# Nanobody replacements against a Campylobacter DUF1090 family protein

Target, a DUF1090 family protein from Campylobacter: MKFVIFLLCTLSFSFANECEEKILKLEKELEYAKKYDNEFKARDLENAITTLKTKCKDNPNYYKELLQIKQDKLIKIEALERDLDALSDNQDSMSKAEYKFKKEKLKLQKDSLKQELKALELY

Starting nanobody, numbered sequentially along the chain: QVQLVETGGGLVQPGGSLRLSCTASGFKFEFQIMTWYRQAPGKQRELVAVIYSINGNTNYTDSVRGRFTISRDNTKNMVYLQMNSLKPEDTAVYYCNVLVEDSWGQGTQVTVSS

All structures and binding effects here are computational predictions, with no experimental measurements behind them.

## Mutant 1

Relative to the starting design, Tyr52→Arg, Ser53→Leu and Ile54→Thr in the binder's CDR2 make the predicted interaction far weaker. Originally, Tyr52 lies against the target's helix and hydrogen-bonds to its Ser112 and Gln115. Binder Ser53 and Ile54 hydrogen-bond to target Glu116, and Ile54 also rests on target Ala119 and Leu120. The mutant has no reliable pose, so its contacts are unknown, but rewriting this whole stretch may disrupt both polar and hydrophobic fit. The starting design remains the current lead.

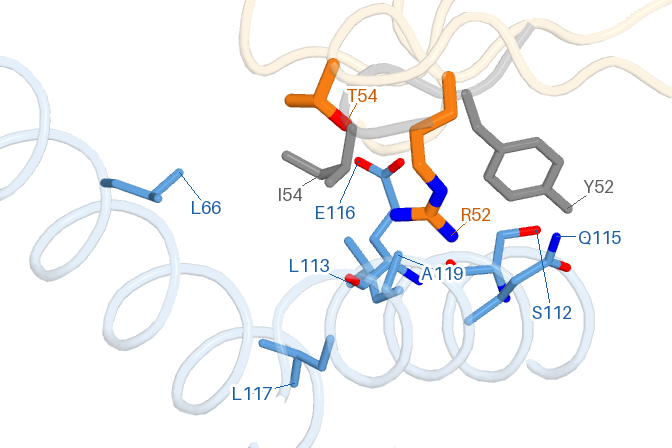
Tyr52→Arg and Ile54→Thr overlaid on the earlier pose near target Ser112, Gln115, Glu116 and Ala119, with old side chains gray, new ones orange and target residues blue. Only one of the repeated predictions is pictured each time, with dashes for its possible hydrogen bonds; only those that persist from model to model count as bonds in the text.

## Mutant 2

Asn55→Thr in CDR2, with Leu99→Ile and Asp102→Asn in CDR3, leaves predicted binding about level. Binder position 55 only grazes target Ala119 either way. Ile99 preserves leucine's packing on target Leu108 and Gln109 and its backbone hydrogen bond to Gln109, and adds contact with target Ser112. Neutralizing binder Asp102 trades a salt bridge with target Lys105 for a hydrogen bond to target Gln109. These modest exchanges may balance out, and none is carried forward.

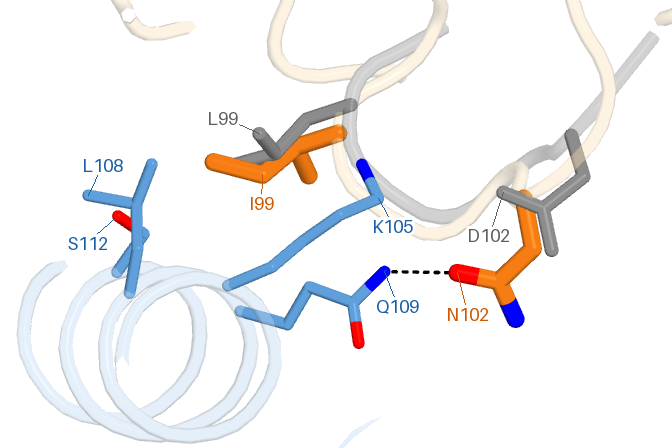
Leu99→Ile and Asp102→Asn beside target Lys105, Leu108, Gln109 and Ser112.

## Mutant 3

With Tyr52→Phe and Val100→Ser in place, the target is predicted to be engaged far less well than by the current lead. The binder's Phe52 keeps the ring packing but lacks the hydroxyl for hydrogen bonding to target Ser112 and Gln115. In CDR3, small, polar Ser100 only brushes target Gln109 and Leu113, where valine sat snugly. The salt bridge from binder Asp102 to target Lys105 also disappears. Either replacement could be responsible, and both are dropped.

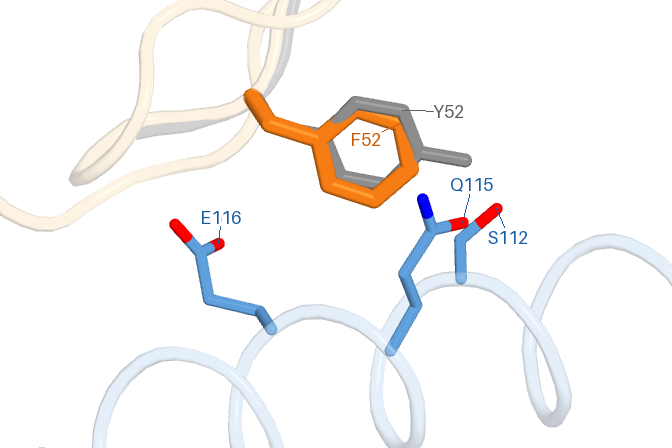
Tyr52→Phe beside target Ser112, Gln115 and Glu116.

## Mutant 4

For Tyr52→Glu with Asp102→Glu, the predicted change in binding is a decrease. The binder's Glu52 still hydrogen-bonds to target Gln115 but loses the ring's packing and the bond to target Ser112. Binder Glu102 makes no lasting contact, although its neighbor Glu101 takes over the salt bridge to target Lys105. Since that charge pairing is replaced, lost packing seems the likelier cost, including that of binder Leu99 on target Leu108 and binder Val100 on target Leu113. The current lead stands.

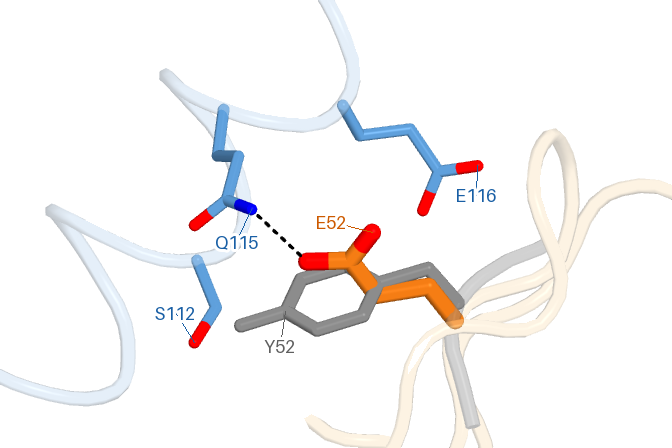
Tyr52→Glu beside target Ser112, Gln115 and Glu116.

## Mutant 5

Compared with the current lead, Gln32→Asn in CDR1 and Ser53→Ala in CDR2 strengthen the predicted interaction. Binder position 32 has no persistent target contact before or after. Binder Ala53 gives up serine's side-chain hydrogen bond to target Glu116 while keeping the backbone one, which suggests the hydroxyl is dispensable. The contacts do not explain the gain. Both replacements are carried forward in the new current lead.

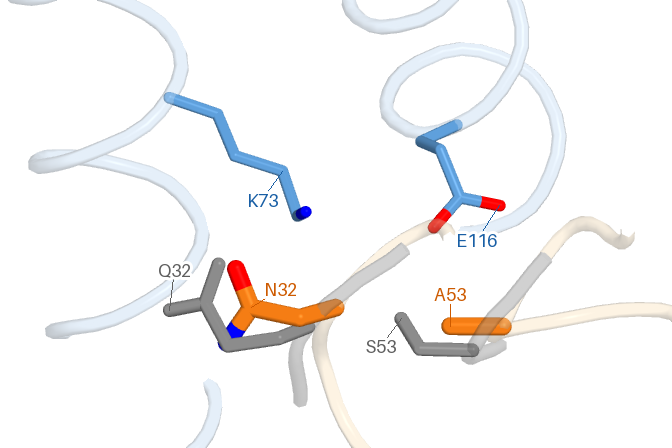
Ser53→Ala and Gln32→Asn with target Lys73 and Glu116.

## Mutant 6

Phe29→Val in CDR1 and Leu99→Phe send predicted binding sharply downward. No dependable pose emerges. The binder's Phe29 has no stable target contact in the current lead, so shrinking it might act through loop shape. At binder position 99, a rigid ring may fit poorly where leucine meets target Leu108 and Gln109. Neither replacement is kept.

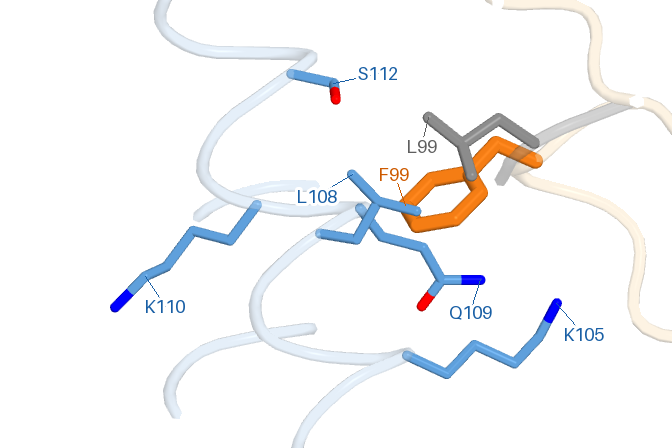
Leu99→Phe overlaid on the earlier pose near target Lys105, Leu108, Gln109 and Ser112.

## Mutant 7

Carrying Tyr52→Glu, Ala53→Ser and Asn97→Asp, the binder is predicted to engage the target much worse than the current lead does. The model cannot place it with confidence. Binder Glu52 removes the ring and could bring negative charge near target Glu116, while Ser53 merely restores the starting residue. In CDR3, binder Asn97 only skims target Lys105, so a salt bridge from aspartate is far from assured. The current lead is unchanged.

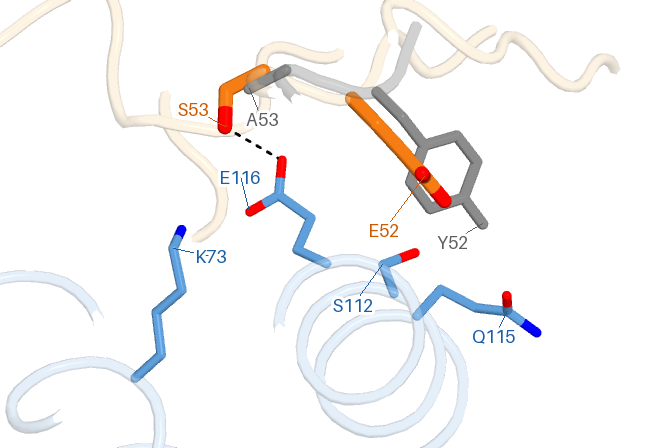
Tyr52→Glu and Ala53→Ser with target Lys73, Ser112, Gln115 and Glu116.

## Mutant 8

Ile54→Trp with Leu99→Tyr gives a large predicted decrease in binding. Both put bulky aromatics where aliphatic binder side chains meet the target's helix: Ile54 at target Glu116, Ala119 and Leu120, and Leu99 at target Leu108 and Gln109. Crowding at either site is plausible, but without a trustworthy pose it remains a guess. Both are discarded.

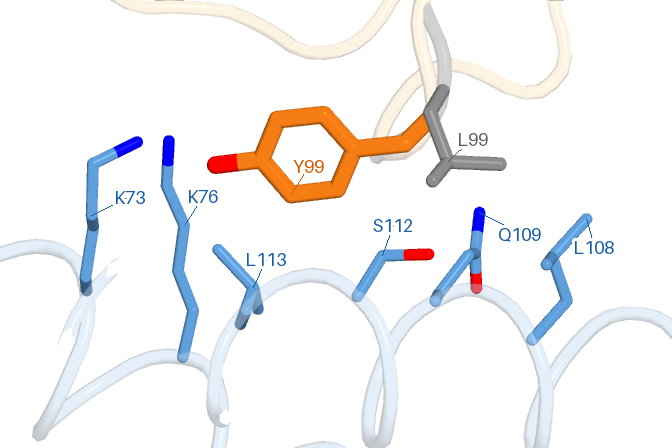
Leu99→Tyr near target Leu108, Gln109, Ser112 and Leu113.

## Mutant 9

Against the current lead, Ile33→Lys in CDR1, Ala53→Asn and Glu101→Gln make the predicted interaction far weaker. The pose is again unresolved. Binder Ile33 normally nestles against target Ser112 and Glu116, and lysine there may pay more to bury its charge than it recovers from the glutamate. Binder Ala53 bonds to the target only through its backbone and Glu101 has no regular contact, so their shares are hard to judge. Nothing is carried forward.

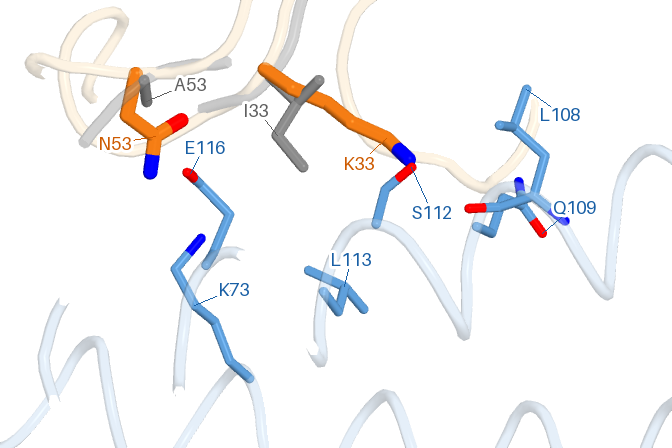
Ile33→Lys and Ala53→Asn overlaid on the earlier pose near target Lys73, Ser112, Leu113 and Glu116.

## Mutant 10

Predicted binding falls steeply with Ile33→Met and Val100→Glu. The binder's Met33 retains contact with target Ser112 and Glu116 and reaches target Leu113. Binder Glu100 touches Leu113 as valine did and forms salt bridges with target Lys73 and Lys76, but it also approaches the like-charged target Glu116. Repulsion and the cost of shedding water from a carboxylate may outweigh those bridges, though methionine could contribute too. The current lead stays.

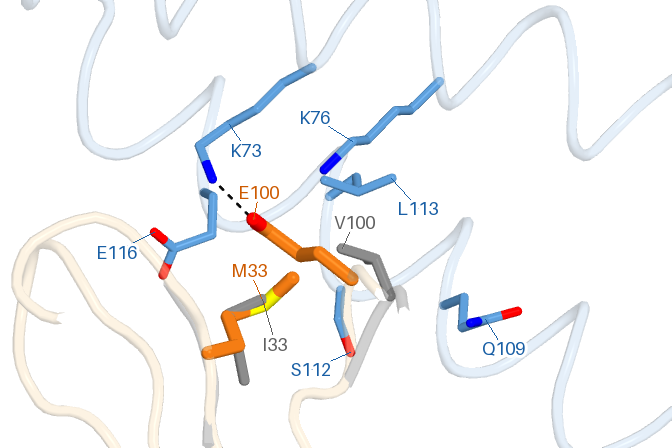
Val100→Glu and Ile33→Met among target Lys73, Lys76, Ser112, Leu113 and Glu116.

## Mutant 11

With Tyr52→Ser and Leu99→Arg, modelled engagement of the target is far poorer than in the current lead. Binder Ser52 loses all of tyrosine's contacts. Binder Arg99 lies against target Leu108 and Ser112 but loses the packing and backbone hydrogen bond at target Gln109. The pose shifts, adding CDR1 contacts with target Tyr62, Gln115 and Leu120 while breaking framework contacts with target Phe101 and Leu108. The gains apparently fail to cover the losses, and the mutant is set aside.

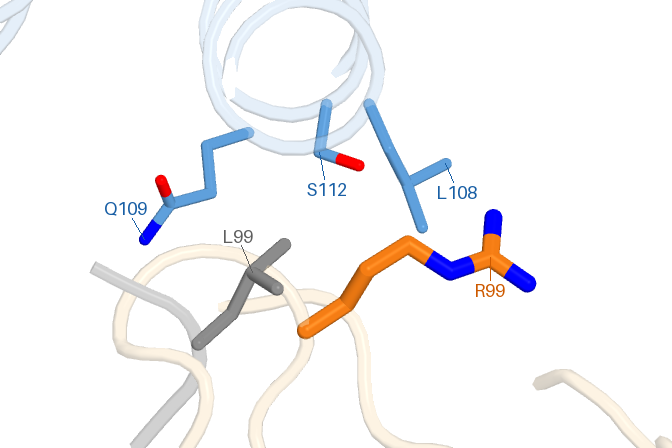
Leu99→Arg beside target Leu108, Gln109 and Ser112.

## Mutant 12

The computed effect of Lys28→Arg in CDR1 with Leu99→Phe is a large drop in binding. Binder Arg28 turns a glancing contact with target Glu65 into a salt bridge. Binder Phe99 touches target Leu108, Gln109 and Ser112 but loses the backbone hydrogen bond to Gln109. Mutant 6 shares Phe99 and also fares badly, which suggests that the ring displaces the CDR3 backbone, although it is never tested alone. Neither replacement is retained.

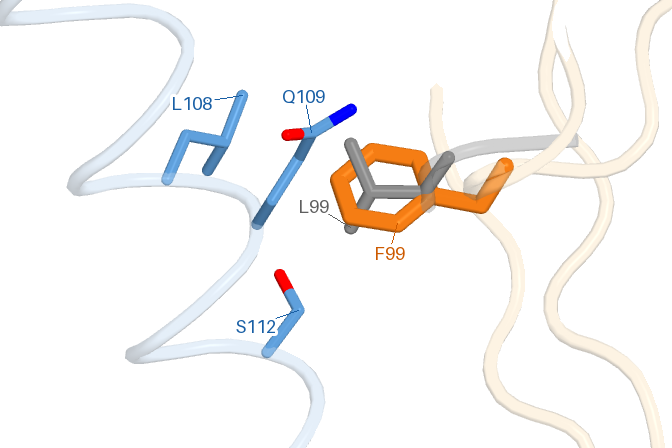
Leu99→Phe beside target Leu108, Gln109 and Ser112.

## Mutant 13

Relative to the current lead, Phe31→Tyr in CDR1 and Leu99→Val greatly weaken the predicted interaction. Binder Phe31 sits in a hydrophobic patch of target Tyr62, Leu66 and Ile69, with a backbone hydrogen bond to target Lys73. Tyrosine keeps only the Ile69 contact, perhaps because the patch cannot accommodate its hydroxyl. The shorter binder Val99 holds target Gln109 but no longer reaches Leu108, and binder Glu30 loses its salt bridge to target Lys55. The current lead is kept.

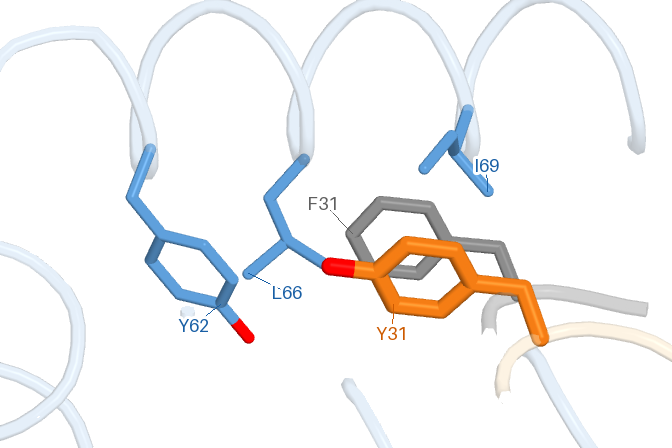
Phe31→Tyr beside target Tyr62, Leu66 and Ile69.

## Mutant 14

Together, Ile33→Leu, Tyr52→Phe and Leu99→Val push predicted binding far down. No credible pose is found. Each replacement looks conservative, but binder Leu33 changes the branching against target Ser112 and Glu116, Phe52 lacks the hydrogen-bonding hydroxyl, and Val99 shortens the reach toward target Leu108. Small mismatches along one helix may add up. All are dropped.

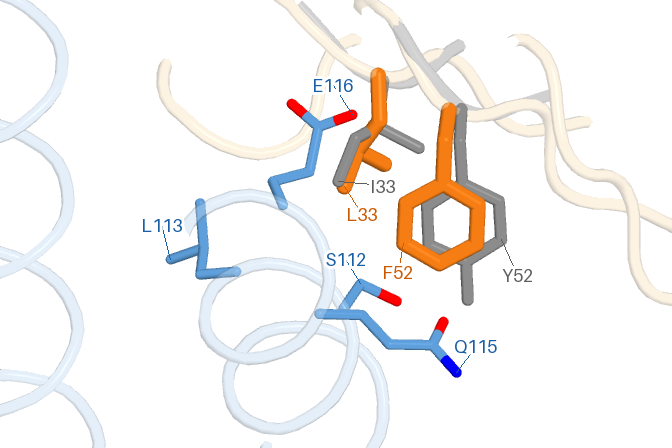
Tyr52→Phe and Ile33→Leu near target Ser112, Leu113, Gln115 and Glu116.

## Mutant 15

With Phe31→Leu and Tyr52→Leu in place, the binder is expected to hold the target far less well than the current lead does. Binder Leu31 keeps target Ile69 and the backbone bond to Lys73, but lets go of target Tyr62 and Leu66. Binder Leu52 preserves packing on target Ser112, Gln115 and Glu116 without the hydrogen bonds. Hydrophobicity alone seems insufficient at one or both positions, and the current lead stands.

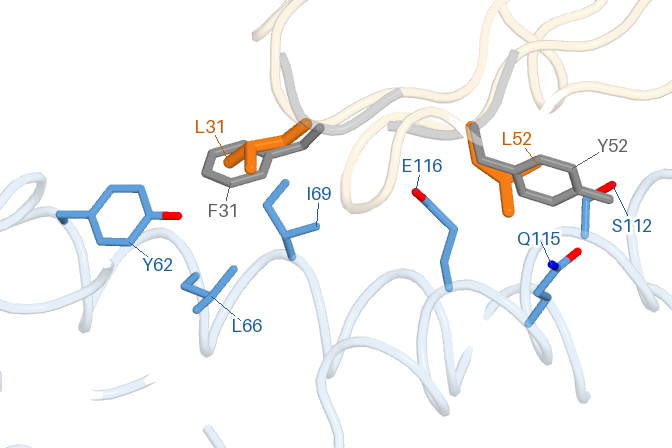
Phe31→Leu and Tyr52→Leu with target Tyr62, Leu66, Ile69, Ser112, Gln115 and Glu116.

## Mutant 16

Phe31→His with Ile54→Leu produces a large predicted loss of binding. The binder's smaller, more polar His31 touches only target Ile69, and binder Glu30 again loses target Lys55. Binder Leu54 keeps target Glu116 and Leu120 but misses Ala119. Tyrosine, leucine and histidine at position 31 all lose target Tyr62 and Leu66, suggesting that phenylalanine fits this patch especially well. Neither replacement goes forward.

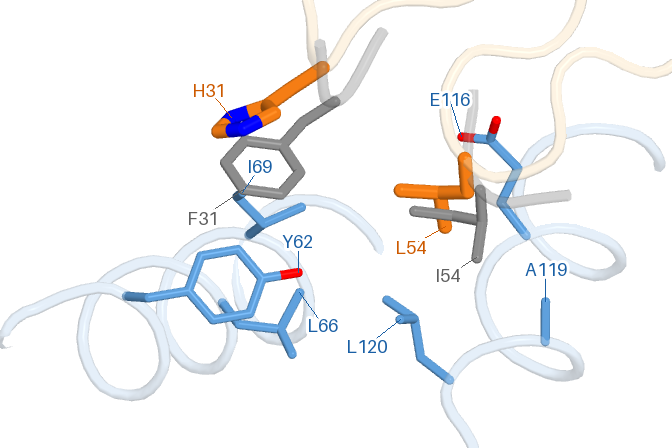
Ile54→Leu and Phe31→His with target Tyr62, Leu66, Ile69, Glu116, Ala119 and Leu120.

## Mutant 17

Compared with the current lead, Tyr52→Asn, Ala53→Leu and Ile54→Phe make the predicted interaction stronger. Binder Asn52 only grazes target Gln115 and Ala119, and Leu53 has no lasting contact. Binder Phe54 gives up target Glu116 but covers target Ala119, Leu120 and now Tyr123, a nonpolar surface suited to a ring. The pose shifts: binder Lys28 gains target Ile69 and binder Glu30 gains target Tyr62, while framework contacts with target Phe101 and Leu108 are lost.

Mutant 11 also shifts and loses Tyr52, yet fares badly. Having Phe54 and an intact Leu99 may be the difference here, although no replacement is isolated. All three are carried forward.

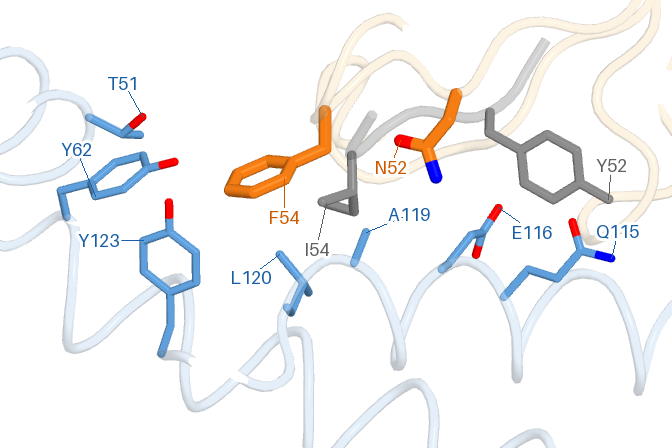
Ile54→Phe and Tyr52→Asn with target Tyr62, Gln115, Glu116, Ala119, Leu120 and Tyr123.

## What the predictions favor

Mutant 17 is the best design overall, with a confidently modelled interface and far better predicted binding than the start. Its net replacements are Gln32→Asn, Tyr52→Asn, Ser53→Leu and Ile54→Phe.

Final sequence: QVQLVETGGGLVQPGGSLRLSCTASGFKFEFNIMTWYRQAPGKQRELVAVINLFNGNTNYTDSVRGRFTISRDNTKNMVYLQMNSLKPEDTAVYYCNVLVEDSWGQGTQVTVSS

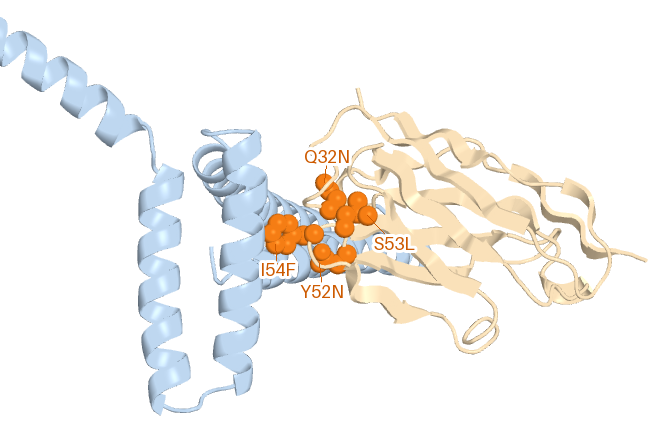
The final complex, with the target pale blue, the binder pale orange and side chains that differ from the start as orange spheres.

The predictions favor hydrophobic anchors from all three binder loops, though each preference is inferred from combined replacements. In CDR1, Phe31 covers target Tyr62, Leu66, Ile69 and Leu120, and Ile33 lies against target Gln115 and Glu116. In CDR2, Phe54 meets target Ala119, Leu120 and Tyr123. In CDR3, position 99 suits leucine, or perhaps isoleucine, which reaches target Leu108 while preserving the backbone bond to Gln109. Beside it, a small nonpolar Val100 suits target Ser112 and Leu113.

Acidic binder residues pair with the surrounding target lysines: Glu30 with Lys55, Glu101 with Lys76, and Asp102, apparently replaceable, with Lys105. Binder Tyr52 seems valuable in the original pose but is dispensable in the final CDR2 combination.

The predictions argue against replacing binder Phe31, putting aromatics, arginine or valine at position 99, and introducing charge at 33 or polarity at 100. Against this target, a new salt bridge appears to be a poor trade for a well-fitted hydrophobic side chain.